# Substitutions in a minibinder against glycine cleavage system H protein

A phenylalanine stands out at this site, an aromatic ring on a strand with valines and acidic side chains nearby. The target is the glycine cleavage system H protein of Pycnococcus provasolii, and the binder is a 79-residue minibinder.

Target sequence: MALASACSFLARNSLNGALSFSSVSARSASPAVIGNAFSRAYAKVVDGLKYYEEHEWIKMDGNVATMGITDHAQEALGDIVFVDLPEVGSTIEAKESIGAVESVKAASDIYTPVSGTVLEVNSALADEPGTVNSDAYGNGWMIKLDLTKPAELDSLMDAAAYEKFCESS

Starting binder: SRERRIERLFKAMRKSFEELKREHEAGKLSPEAKRLFEQFAKVMNGESVKISDELFDALPERERKQFALVYVVLKRHFQ

The structures are computed, and every effect on binding comes from a calculation rather than an experiment.

At the start, the binder's helix 1 lays L9 and A12 against that phenylalanine, target F82, while R5 and R8 form salt bridges with target D84. From helix 4, L69 and V72 cover target V81, and R76 reaches target E102 and the loop after it. Each trial makes a substitution in the template, meaning the best design so far.

## Trial 1: R76→I

The short version for R76→I: much worse predicted binding. On helix 4, arginine forms a salt bridge with target E102, hydrogen-bonds to the backbone of S103, V104 and A106, and rests against A106. Isoleucine has neither the reach nor the polar groups for that. The binder repositions, leaving I76 just grazing target F9.

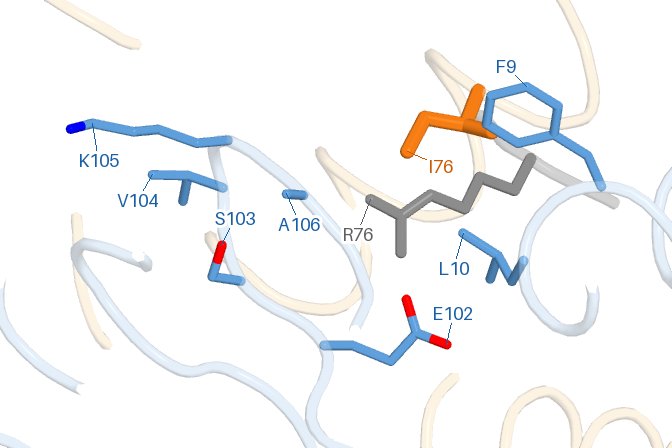
R76→I beside target E102 to A106, F9 and L10, with the old side chain gray, the new one orange and target residues blue. Each close-up shows one of several predicted models, with close polar atoms joined by dashes; a bond that most other predictions lack is treated as absent in the text.

## Trial 2: R76→L

Grafting R76→L onto the template greatly loosens its predicted grip. The binder moves again, and leucine only brushes target E102. Both hydrocarbon side chains give up the salt bridge and backbone hydrogen bonds, which suggests that the problem is lost polar chemistry rather than branching.

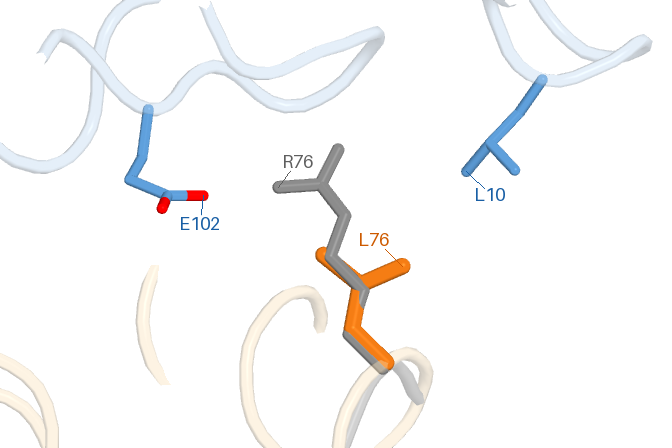
R76→L near target L10 and E102, with the old binder laid onto the new pose.

## Trial 3: R5→T

Following R5→T, the complex shows improved binding in the model. This helix 1 arginine has salt bridges to target D84 and D109, a hydrogen bond to S97 and contact with G99. Threonine simply sits against D84 and hydrogen-bonds to it.

The binder also settles differently: its R4 pairs with target D84, and its R8 gains a salt bridge to E87 and a hydrogen bond to the L85 backbone. The shorter side chain may let these neighbors find better positions. T5 is carried forward.

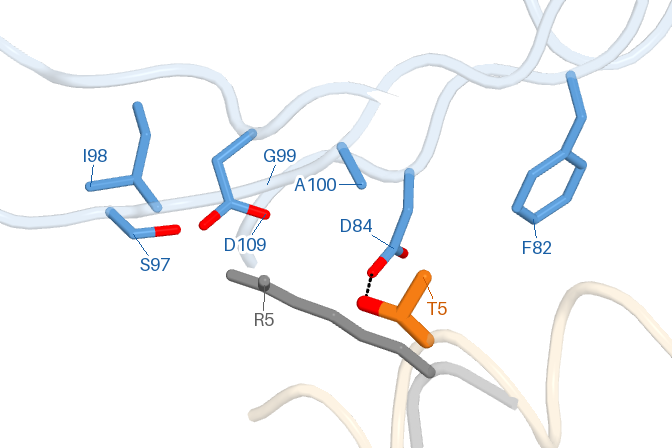
R5→T with target F82, D84, S97, G99 and D109.

## Trial 4: V73→A

According to the structural model, V73→A increases binding. Neither side chain at this helix 4 position has a steady target contact, but binder H77, one turn along, now lies against target E102 and hydrogen-bonds to it. The benefit is probably indirect, through the extra room or alanine's preference for helices. The template now holds T5 and A73.

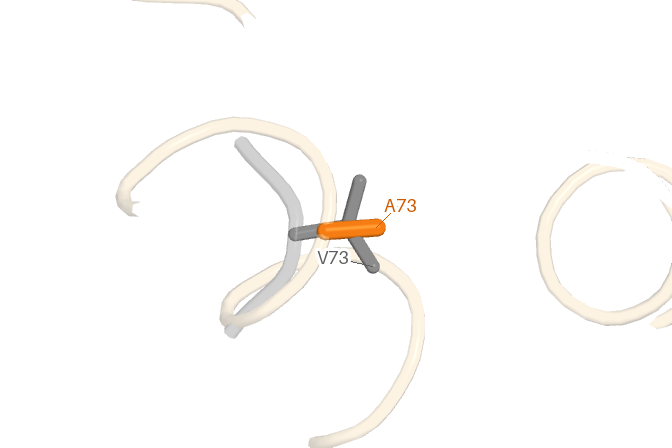
V73→A, with no target residue close enough to draw.

## Trial 5: R76→L

On the updated template, R76→L is predicted to worsen binding. The arginine's bonds to target E102 and the neighboring backbone disappear, and leucine makes only glancing contact with S103. Binder H77 also stops resting against E102. The substitutions adopted so far do not appear to make R76 dispensable.

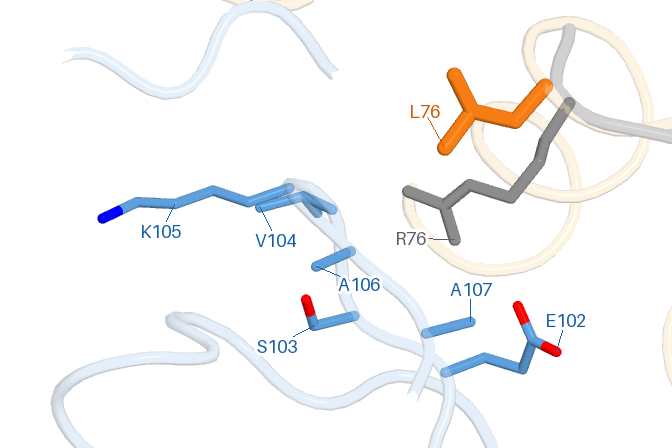
R76→L alongside target residues E102 to A107.

## Trial 6: V72→L

Putting V72→L into the template weakens its modelled hold. Valine on helix 4 meets target V81 and V104, a good hydrophobic match, whereas the longer leucine lies against the more polar E102 and S103. Binder Y71 picks up V104, but L69 loses V81, R76 no longer rests on A106, and H77 loses its hydrogen bond to E102. The extra length seems to unsettle this face of the helix.

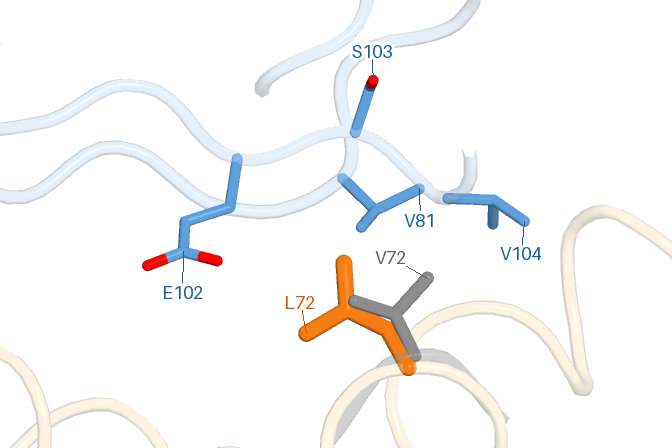
V72→L with target V81, E102, S103 and V104.

## Trial 7: H77→Y

After H77→Y, predicted binding is about the same. Near the end of helix 4, tyrosine lies against target E102 and hydrogen-bonds to it, just as histidine does. Both offer a flat ring with a hydrogen-bond donor, which may be all this spot needs. The template keeps H77.

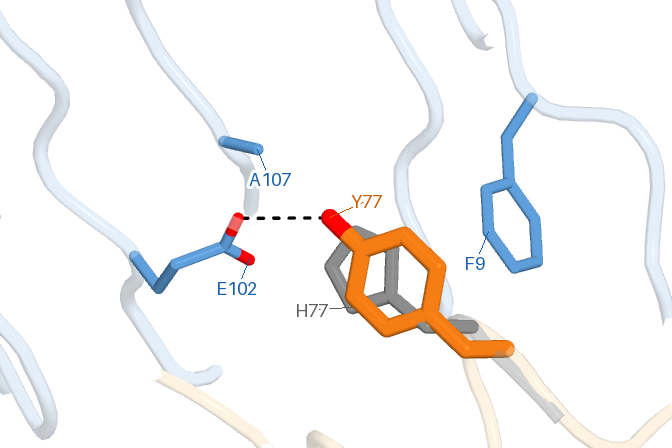
H77→Y near target F9, E102 and A107, with the old binder laid onto the new pose.

## Trial 8: A68→F

The model has A68→F decreasing binding sharply. Alanine on helix 4 only skims target V81 and V104, while phenylalanine presses against both and D79. Elsewhere, binder R2 pairs with target E102, T5 meets A100 and R8 meets F82, but H77 loses its hold on E102.

These added contacts do not explain the drop. Possibly the ring crowds the interface, or sits poorly beside the charged D79.

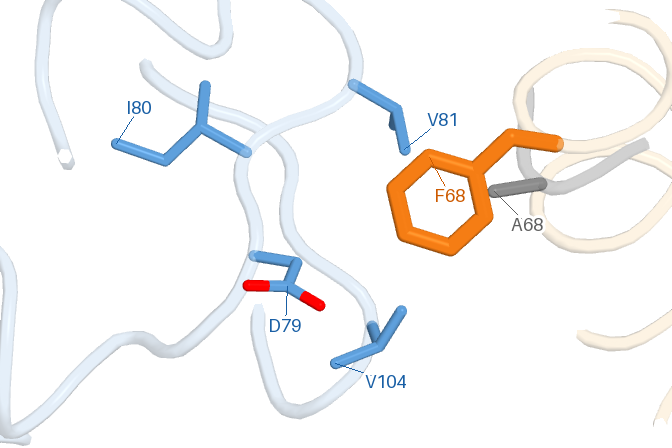
A68→F with target D79, I80, V81 and V104.

## Trial 9: R8→Y

The short version for R8→Y: weaker binding is predicted. From helix 1, arginine bridges target D84 and E87 and hydrogen-bonds to the L85 backbone. Tyrosine makes only light contact with F82, D84 and E87. Its neutral hydroxyl is presumably a poor replacement for a positive charge between acids.

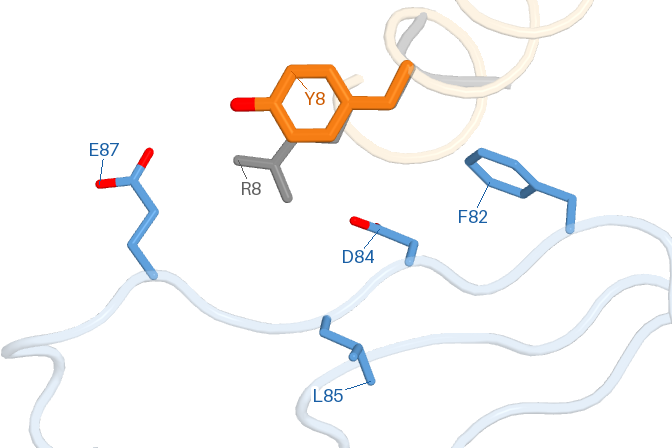
R8→Y with target F82, D84, L85 and E87.

## Trial 10: R8→I

Adding R8→I to the template loosens its computed grip. Isoleucine does settle against target F82, a reasonable hydrophobic pairing, but the salt bridges and backbone hydrogen bond are gone. Together with tyrosine, this suggests that position 8 gains more from the acids than from the ring.

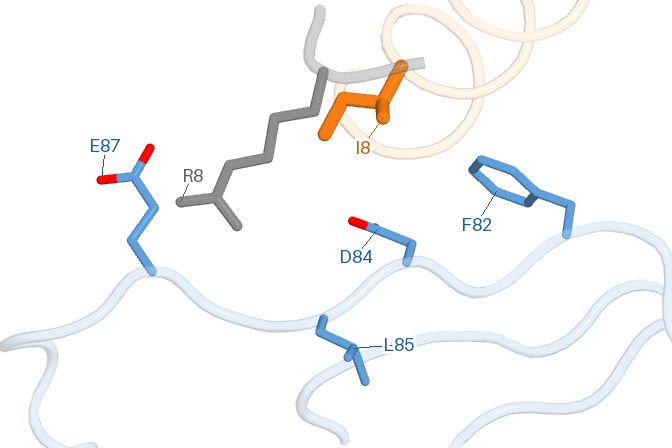
R8→I among target F82, D84, L85 and E87.

## Trial 11: T5→N

Following T5→N, the complex shows badly impaired binding in the prediction. Asparagine still touches target D84 but lacks threonine's hydrogen bond, and binder H77 no longer rests against E102. Being small and polar is apparently not enough. Threonine and the original arginine both make a polar bond to D84, and its absence may account for part of this large loss.

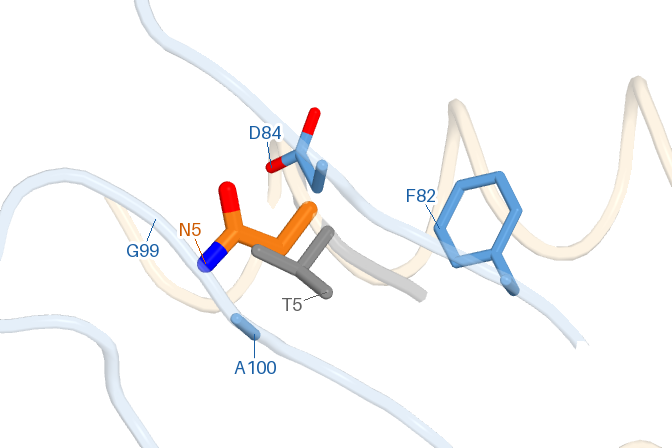
T5→N with target F82, D84, G99 and A100.

## Trial 12: L29→F

According to the model, L29→F leaves binding essentially unaffected. This position is in a binder loop, and neither side chain has a steady target contact. The binder's placement changes, but with no clear benefit, so L29 stays.

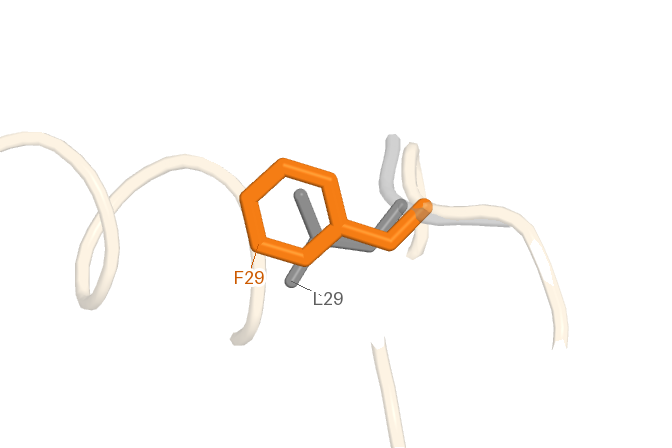
L29→F, with no target residue near enough to show.

## Trial 13: L69→W

For L69→W, the expected result is far worse binding. Leucine on helix 4 covers target V81, while tryptophan spreads over V81, F82 and E102. The binder shifts and its A68 closes onto V81, but on helix 1, T5 no longer sits snugly against D84 and R8 loses its bonds to L85 and E87. The bulky ring probably buys local contact at the other helix's expense.

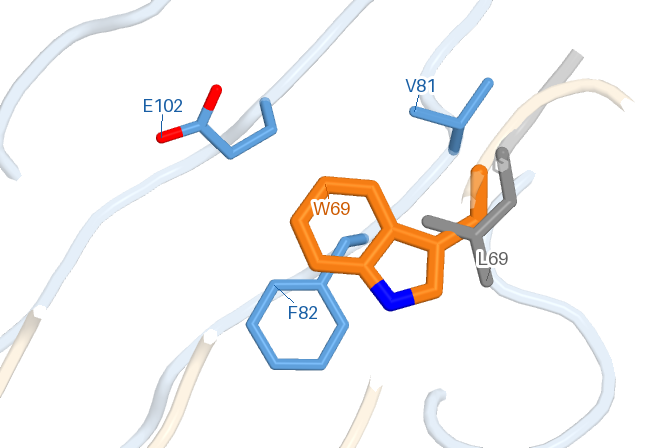
L69→W with target V81, F82 and E102.

## Trial 14: L9→G

Grafting in L9→G is predicted to loosen the template's grip considerably. Leucine on helix 1 lies against target F82 and E102, whereas glycine hardly reaches F82. Binder H77 also lets go of E102. Removing the side chain likely leaves a gap beside the ring, and glycine tends to destabilize helices.

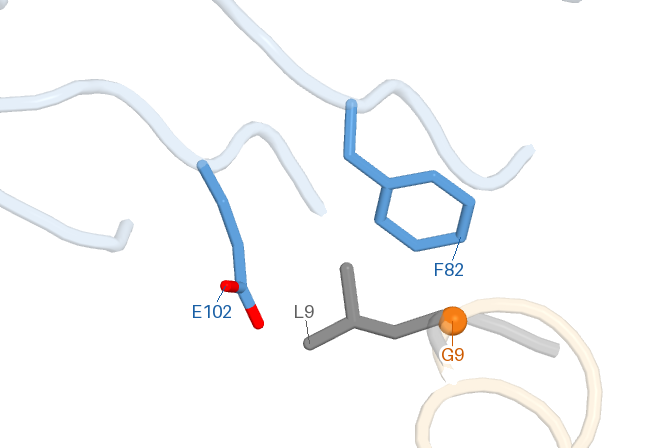
L9→G with target F82 and E102.

## Trial 15: L9→Y

With L9→Y, the modelled complex binds much more weakly. Tyrosine keeps contact with target F82 and E102 and adds a hydrogen bond to E102. However, the binder moves, its V72 and R76 come up against E102, and H77 loses that residue. With glycine apparently too small and tyrosine perhaps too bulky, this position seems to favor leucine's size.

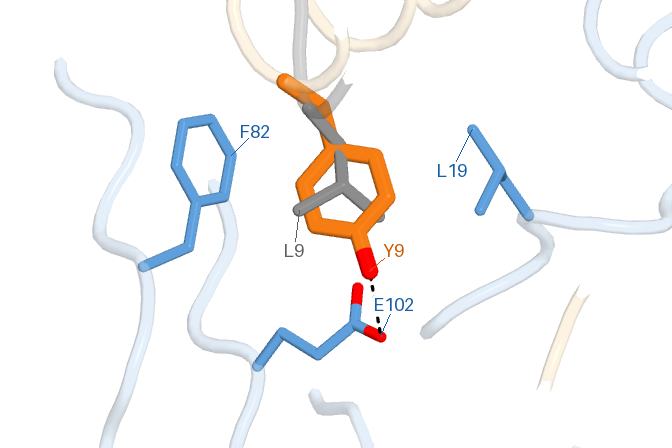
L9→Y near target L19, F82 and E102, with the old binder laid onto the new pose.

## The resulting design

The best design overall is R5→T + V73→A. It is predicted to bind far better than the start, and its interface is modelled with confidence.

Final binder: SRERTIERLFKAMRKSFEELKREHEAGKLSPEAKRLFEQFAKVMNGESVKISDELFDALPERERKQFALVYVALKRHFQ

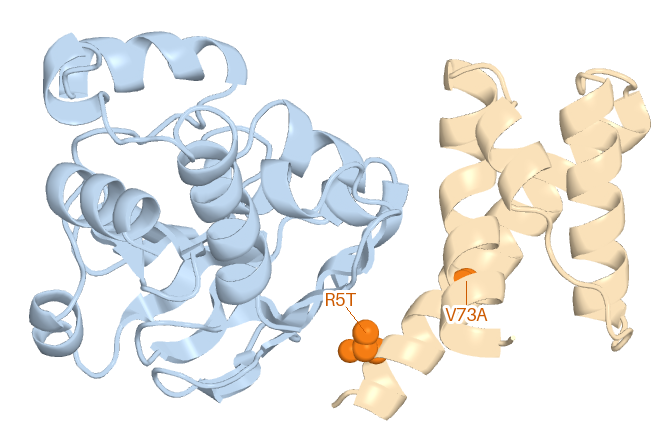
The final complex, with the target pale blue, the binder pale orange and the side chains that differ from the start as orange spheres.

## What this target wants from a binder

The predictions favor a closely fitted hydrophobic center. Binder L9 and A12 cover target F82, L69 covers V81, and V72 meets V81 and V104. Aliphatic side chains of modest size suit this patch, with alanine alongside at position 68.

Around that center, they favor specific polar partners. Arginine at binder position 76 serves target E102 and the backbone beyond it, and arginine at 8 serves D84, E87 and the L85 backbone. Threonine is the best residue tried at 5, where it hydrogen-bonds to D84. Histidine or tyrosine at 77 can engage E102, and alanine is preferred over valine at 73 even without a steady target contact.

The models argue against uncharged replacements for R8 or R76, asparagine at 5, glycine at 9, and added bulk at 9, 68, 69 or 72. Larger side chains there can make new contacts while costing others, so judge each substitution by what both helices keep.